A minibinder for a DUF7079 domain, swap by swap

A tryptophan sits on a loop at one edge of this site, near a valine and an alanine, with acidic residues on a neighbouring loop. The target is a DUF7079 domain-containing protein from a plant metagenome, and the binder has 93 residues.

Target sequence: MTPGRLKLWQALSTLFLDTEVGDDDFAYIARVIQETGYSVTDAQSILWGEVYPALVPNLLCVAGEWAGWSDEWLLAHLRVRGRKARRPWGFLAREMEKQWREVLGRLPPGYT

Starting binder: DDDLELSEEEILSFKDGRKPEVLIALFKLFIPALKEQPDDKELKKDFKKFKKFVKNGGNSNLEFVKIKRRLYTAMKKYLKKHGLLKEYKEIFQ

Predicted complex (target, then binder):
Amino acid sequence: MTPGRLKLWQALSTLFLDTEVGDDDFAYIARVIQETGYSVTDAQSILWGEVYPALVPNLLCVAGEWAGWSDEWLLAHLRVRGRKARRPWGFLAREMEKQWREVLGRLPPGYT
Amino acid sequence: DDDLELSEEEILSFKDGRKPEVLIALFKLFIPALKEQPDDKELKKDFKKFKKFVKNGGNSNLEFVKIKRRLYTAMKKYLKKHGLLKEYKEIFQ
């Protein structure tokens, strides 16, 4: 576990809140990727392998989290993975891939 | 009637991971929050659809997710405008 990974978990978790995701959220996530120094490949693997499995259920419940998760909560419920992760099957993953492309479009040209 | 409200008995019949008092507070907030939005007619249709999804257990589709997010965004804007955001974050914890 590194300090940068927790910051990235927090940023990515905003894609799973019960409120609408917009330009400010995409810019925030892109900024955190740059600040933490994660490559696109690594940040993407963290999204699909670590954040998505823990937080996607929030989108499917009636009264999910809408204000954000604490650092302590994320540390308790997310798991670090050592392997590259692919995008999961399903309509939520497909929709979230569109949002992920919005984040990537806010990274500087040539950021890898 | 065409009333947007749900009885507490109906709300308590929903299967959700939250405590009953949180669900009751949530559904009672949506109505005033929707009325203050510029597109309140569309949000009213969204709320009716949301209630149908919750009542019928049909919550595993993209339409449900998008409708829920619009309603929660309206609720958050309402709470922020009225200085209630911090209070309701504590209730929903």

All structures here, and all verdicts on binding, are computed rather than measured. Every swap is in the binder, and each mutant is built on and compared with the reference, the best design so far. At the start, the binder's fourth helix runs past target Glu95, Asp18, Glu20 and Trp66.

Q: Is a colleague right that Ser60→Asn binds more poorly than the reference?

A: No, predicted binding is comparable. Either small polar side chain only grazes target Leu60 and Phe91 from this binder loop, and the reference stays.

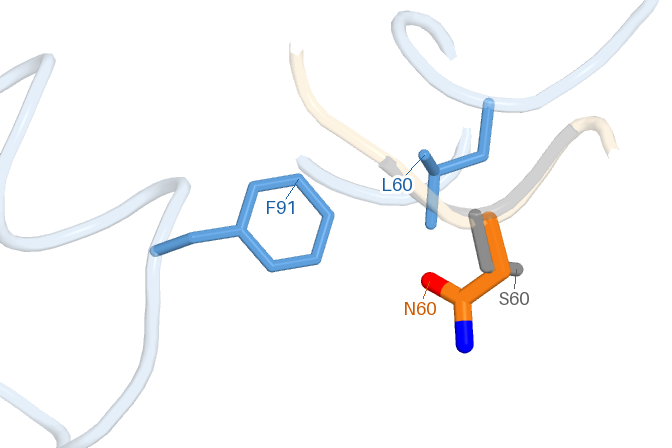
Ser60→Asn beside target Leu60 and Phe91, with the old side chain gray, the new one orange and target residues blue. These views use one predicted model apiece and draw its polar contacts as dashes; a bond that most other predictions lack is treated as absent in the text.

Q: Would Lys15→Leu help or hurt?

A: It is predicted to hurt. Neither residue keeps up a contact with the target from this loop, so the contacts leave the loss unexplained.

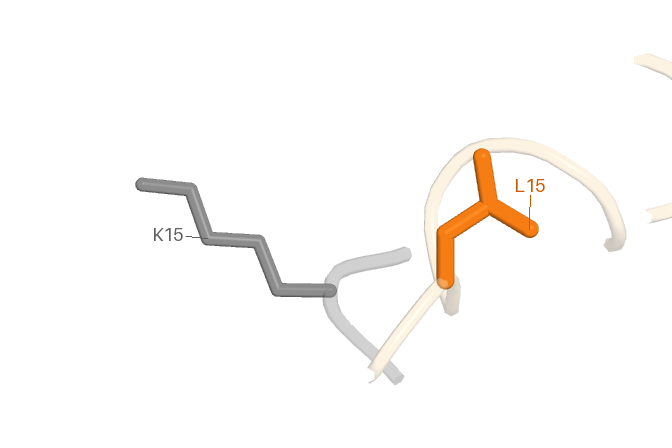
Lys15→Leu, with no target residue close enough to draw.

Q: Is Thr73→Lys a weaker or stronger partner?

A: Much weaker, the prediction says. Threonine, on the fourth helix, hydrogen-bonds to the backbone of target Glu20. Lysine trades that for a salt bridge to Glu20, while binder Arg69, Arg70 and Lys76 lose packing against the same loop. A charge pair seems poor compensation for a close fit.

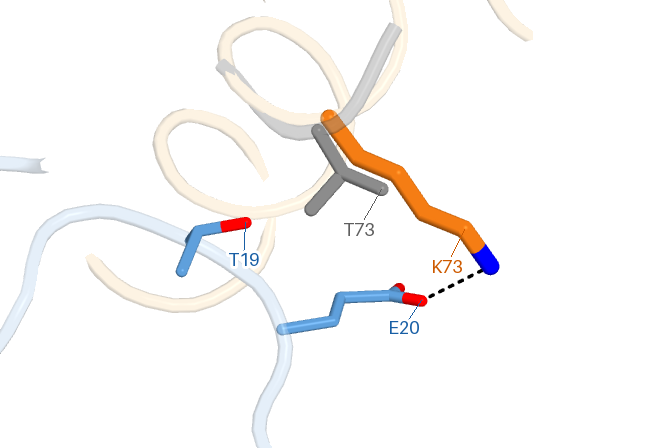
Thr73→Lys beside target Thr19 and Glu20.

Q: Does Pro32→Ala + Ser60→Asn + Phe92→Tyr bind more poorly, as a colleague thinks?

A: No, it is predicted to bind more strongly and becomes the reference. On the fifth helix, Tyr92 keeps phenylalanine's packing on target Trp66 and also reaches target Ala63, though binder Asp16 loses its hydrogen bond there. Position 32 stays clear of the target, and Asn60 still only grazes it. Tyrosine is a plausible contributor, but its effect is not isolated.

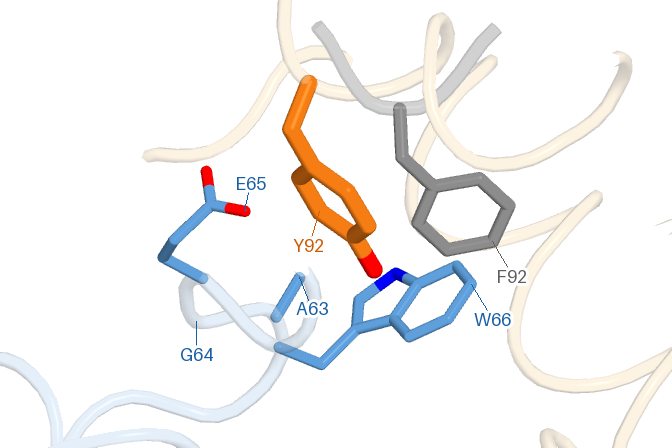
Phe92→Tyr beside target Ala63, Gly64, Glu65 and Trp66.

Q: Would Tyr72→Val help or hurt?

A: Neither, by the prediction, so the reference stays. Valine, on the fourth helix, gives up tyrosine's hydrogen bonds to the backbone of target Val62 and Gly64 but still packs against target Asp18, Thr19 and Trp66. That packing apparently suffices here.

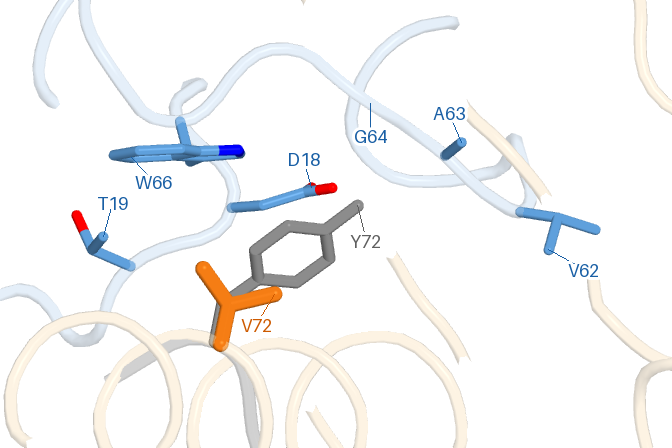
Tyr72→Val among target Asp18, Thr19, Val62, Gly64 and Trp66.

Q: Is Lys19→Tyr + Asn59→Thr + Tyr72→Val a weaker or stronger partner?

A: Apparently neither, in the model. Binder position 19 has no lasting target contact either way, Thr59 preserves asparagine's hydrogen bond to the backbone of target Leu60, and Val72 again keeps the packing without the hydrogen bonds.

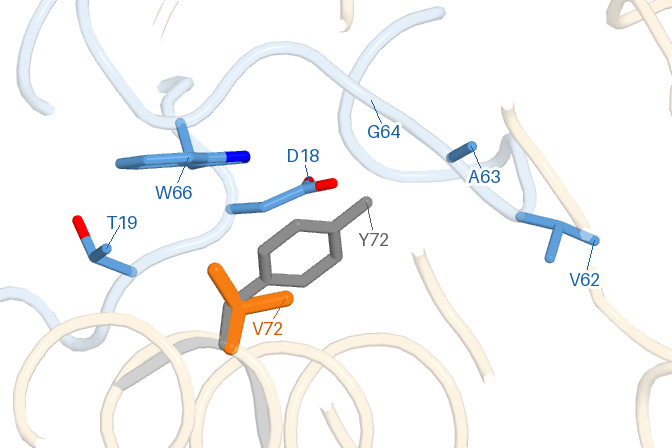
Tyr72→Val in the triple mutant, near target Asp18, Thr19 and Trp66.

Q: A colleague expects Thr73→Asn to bind more poorly. Do you agree?

A: Yes, predicted binding is weaker. Asparagine touches target Glu20 but loses the backbone hydrogen bond, and binder Arg70 slips off Glu20. Lysine loses the same things, suggesting that threonine's short, hydroxyl-bearing side chain suits this spot.

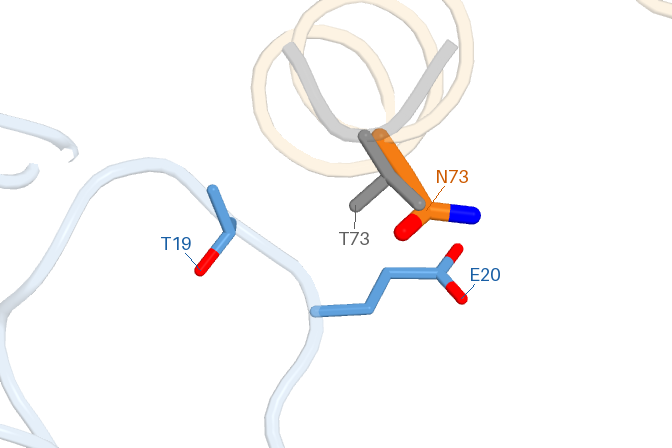
Thr73→Asn beside target Thr19 and Glu20.

Q: Would Phe27→Asn + Phe50→His + Met75→Asn help or hurt?

A: It is predicted to hurt badly, and the model cannot place the binder reliably. In the reference, Phe50 rests against target Val62, Phe27 brushes it, and Met75 lies against target Trp66. Making all three polar may spoil these greasy contacts or the binder's own core; no single swap can be blamed.

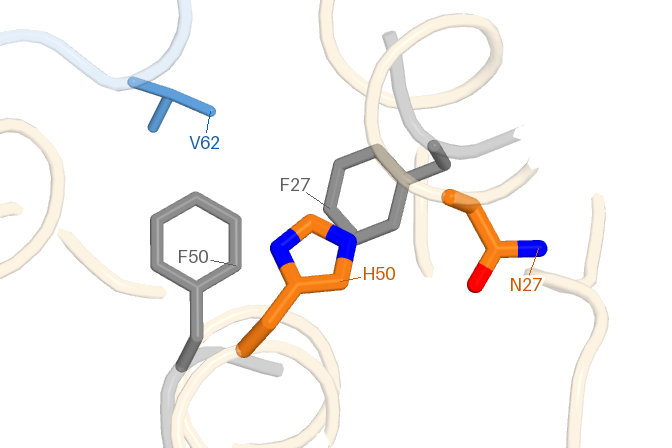
Phe50→His and Phe27→Asn near target Val62, with the mutant laid onto the reference's pose.

Q: Is Asn59→Thr alone a weaker or stronger partner?

A: Neither, as modelled. Both polar loop residues hydrogen-bond to the backbone of target Leu60. Binder Asn60 gains packing on target Phe91, without evident benefit.

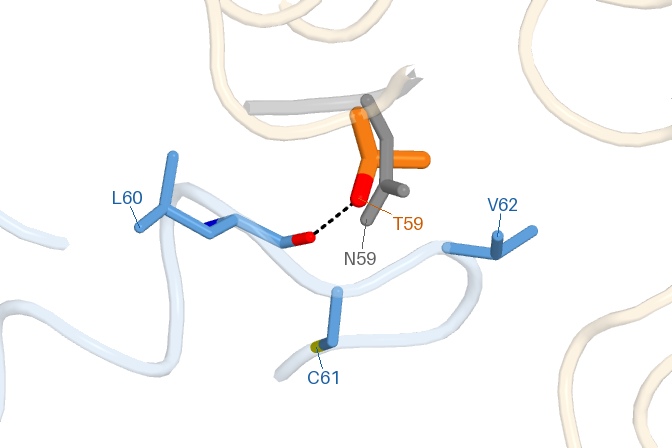
Asn59→Thr beside target Leu60, Cys61 and Val62.

Q: Is a colleague right that Val65→Phe + Arg69→Tyr + Met75→Phe binds more poorly?

A: Yes, far more poorly by the prediction, with no trustworthy bound arrangement. All three lie on the fourth helix, where Val65 meets target Leu59, Met75 meets target Trp66, and Arg69 hydrogen-bonds to the backbone of target Leu15, Leu17 and Thr19. Tyrosine is unlikely to reproduce that network, and the rings may crowd the interface, but the effects cannot be separated.

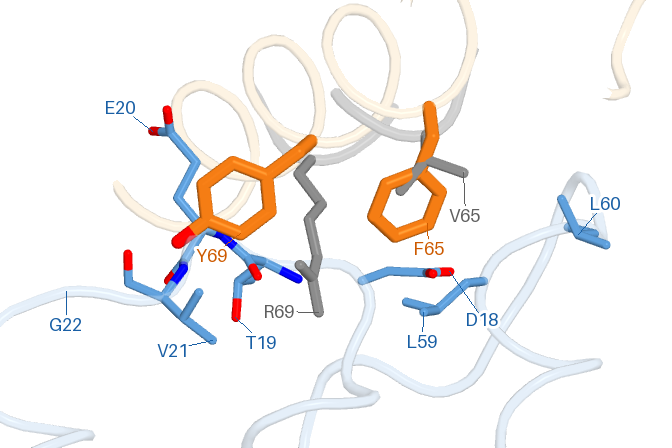
Arg69→Tyr and Val65→Phe near target Asp18, Thr19, Glu20 and Leu59, with the mutant laid onto the reference's pose.

Q: Would Leu29→Asn help or hurt?

A: Neither, really, in the prediction. This second-helix position stays off the target. A new hydrogen bond from binder Gln93 to target Glu65 brings no clear gain.

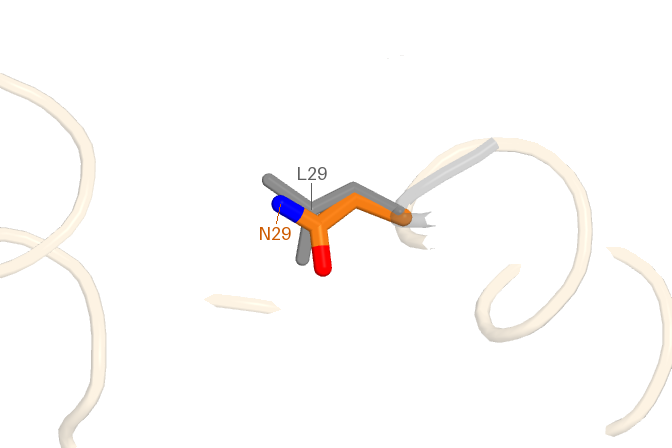
Leu29→Asn, with no target residue close enough to draw.

Q: Is Tyr88→Phe a weaker or stronger partner?

A: Stronger, the model indicates, and it becomes the reference. Tyrosine on the fifth helix only skims target Trp66, whereas phenylalanine packs against it. Dropping the hydroxyl probably lets the ring settle into nonpolar surroundings. Binder Asp16 also regains its hydrogen bond to target Ala63, while binder Tyr72 loses its bond to target Val62.

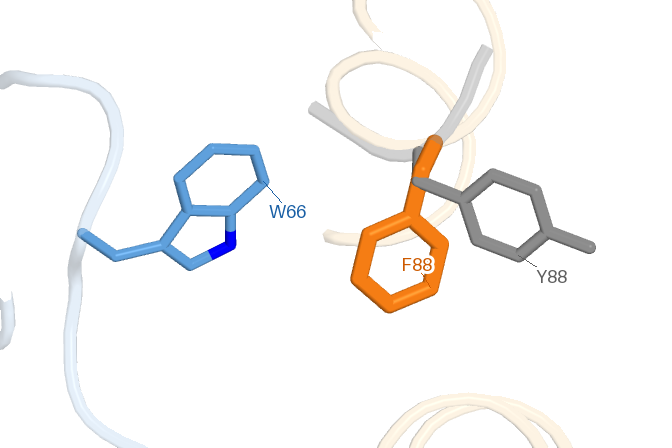
Tyr88→Phe beside target Trp66.

Q: On this reference, does Lys19→Tyr + Asn59→Thr + Tyr72→Val bind more poorly, as a colleague thinks?

A: Yes, predicted binding now falls. Thr59 keeps its hydrogen bond and Tyr19 stays off the target, but Val72 no longer touches target Thr19. Binder Phe88 leaves target Trp66, Phe27 leaves target Val62, and Tyr92 loses a hydrogen bond to target Ala63. Swaps tolerated in one background can evidently cost something in another.

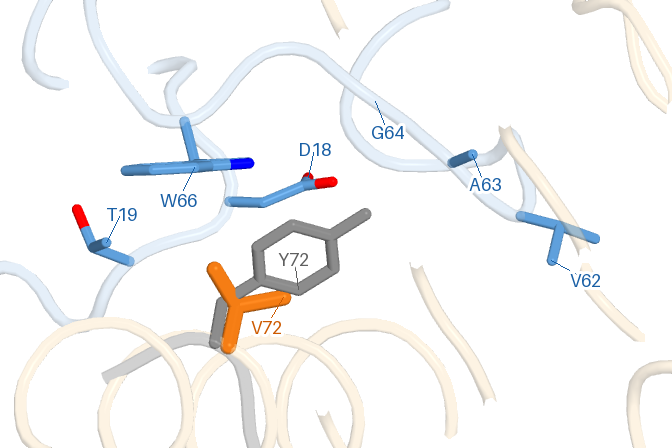
Tyr72→Val in the triple mutant, near target Asp18, Thr19 and Trp66.

Q: Would Asn59→Thr alone help or hurt now?

A: Neither, again, by the prediction. The hydrogen bond to the backbone of target Leu60 survives, so this swap by itself is unlikely to explain the triple mutant's decline.

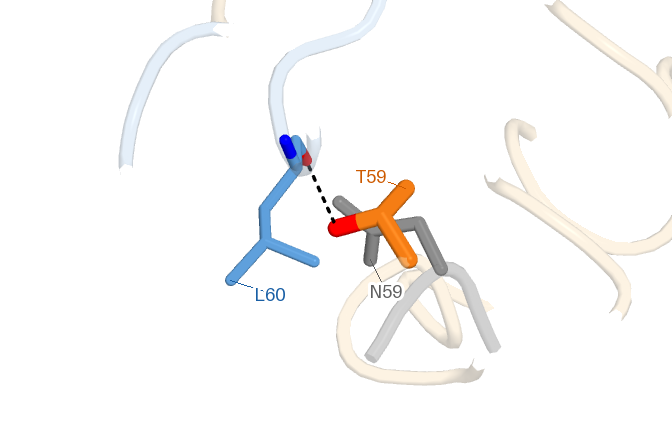
Asn59→Thr beside target Leu60.

Q: Is Val22→Lys + Leu29→Asn + Tyr72→Val a weaker or stronger partner?

A: Weaker, as modelled. Val72 keeps tyrosine's packing and Asn29 stays off the target. Lys22, on the second helix, reaches the backbone of target Ala63, which valine does not, while binder Asp16 loses its hydrogen bonds to target Val62 and Ala63. Lysine may displace the aspartate, though it is not tested alone.

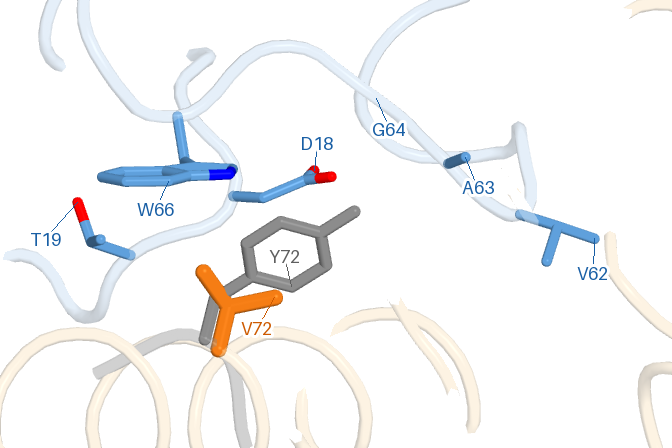
Tyr72→Val in this mutant, near target Asp18, Thr19, Ala63 and Trp66.

Q: A colleague thinks Lys19→Tyr alone binds more poorly. Is that so?

A: Yes, according to the prediction. Neither residue holds the target, yet nearby binder Asp16 loses its hydrogen bonds to target Val62 and Ala63. Binder Phe50 and Phe64 gain packing on Val62, apparently without compensating. The swap may disturb the binder's loop in this background, although the earlier reference tolerates it within a triple mutant.

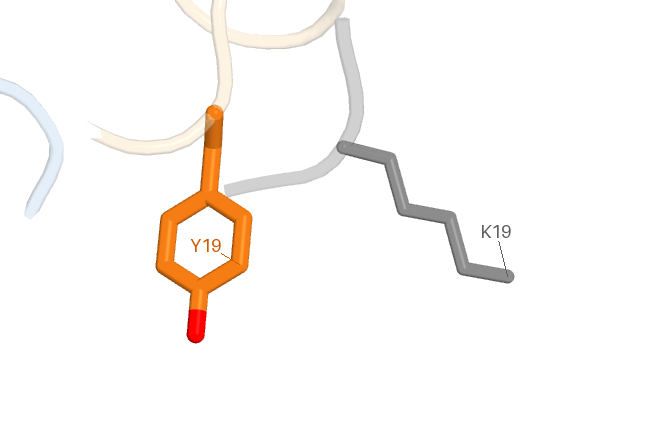
Lys19→Tyr, with the old binder laid onto the new pose and no target residue close enough to draw.

Q: Would Leu12→Glu + Asp16→Asn + Tyr72→Val help or hurt?

A: It is predicted to hurt greatly. Asp16 packs and hydrogen-bonds against target Val62 and Ala63, but Asn16 lets go of both. A carboxylate accepts bonds from backbone NH groups well, which may explain the difference. However, Val72 also loses target Thr19, and Glu12, away from the target on the first helix, could unsettle the fold.

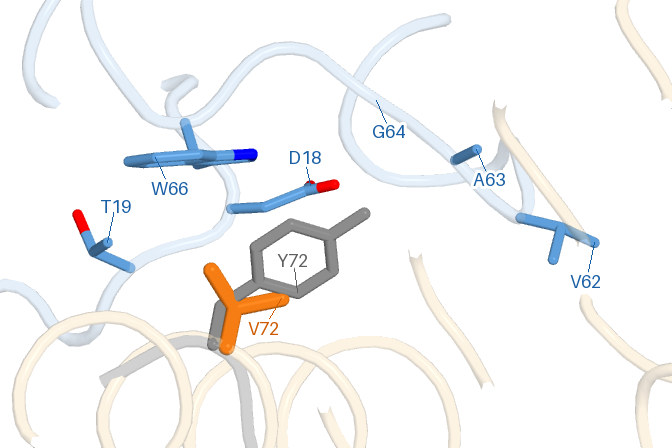
Tyr72→Val in this mutant, near target Asp18, Thr19, Val62 and Trp66.

The best design carries Pro32→Ala + Ser60→Asn + Tyr88→Phe + Phe92→Tyr. It is predicted to bind far better than the start, with a confidently modelled interface.

Final binder: DDDLELSEEEILSFKDGRKPEVLIALFKLFIAALKEQPDDKELKKDFKKFKKFVKNGGNNNLEFVKIKRRLYTAMKKYLKKHGLLKEFKEIYQ

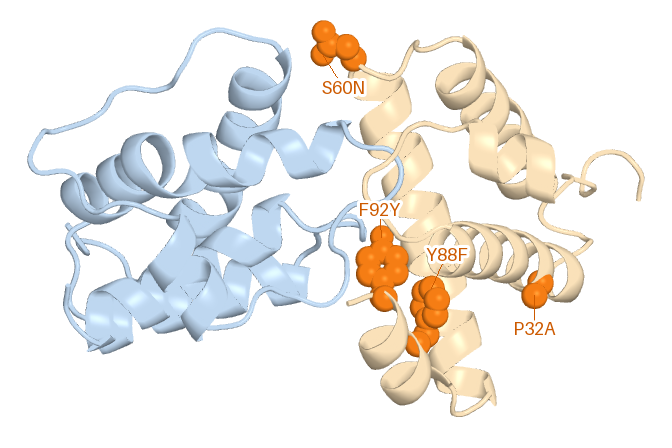
The final complex, with the target pale blue, the binder pale orange and side chains that differ from the start as orange spheres.

The predictions favor a nonpolar cradle for target Trp66, made of binder Met75, Leu79, Leu85 and Phe88, with Tyr92 also bonding to the backbone of target Ala63 and Gly64. They favor Asp16 against the backbone of target Val62 and Ala63, with hydrophobic Leu26, Phe27 and Val54 around those side chains.

Along the fourth helix, the favored design has Thr73 and Arg69 bonding to the backbone of the target's acidic loop. Binder Lys68 and Lys66 pair with target Asp18 and Glu95, though neither lysine is tested by a swap. Binder position 59 accepts asparagine or threonine, while Tyr72 is the safer choice because valine is tolerated only on the earlier reference.

The predictions argue against lysine or asparagine at binder position 73, against making the hydrophobic contacts polar together, and against loading the fourth helix with extra rings. They also favor keeping binder Lys15 and Lys19, which flank Asp16 and seem to matter without holding the target themselves.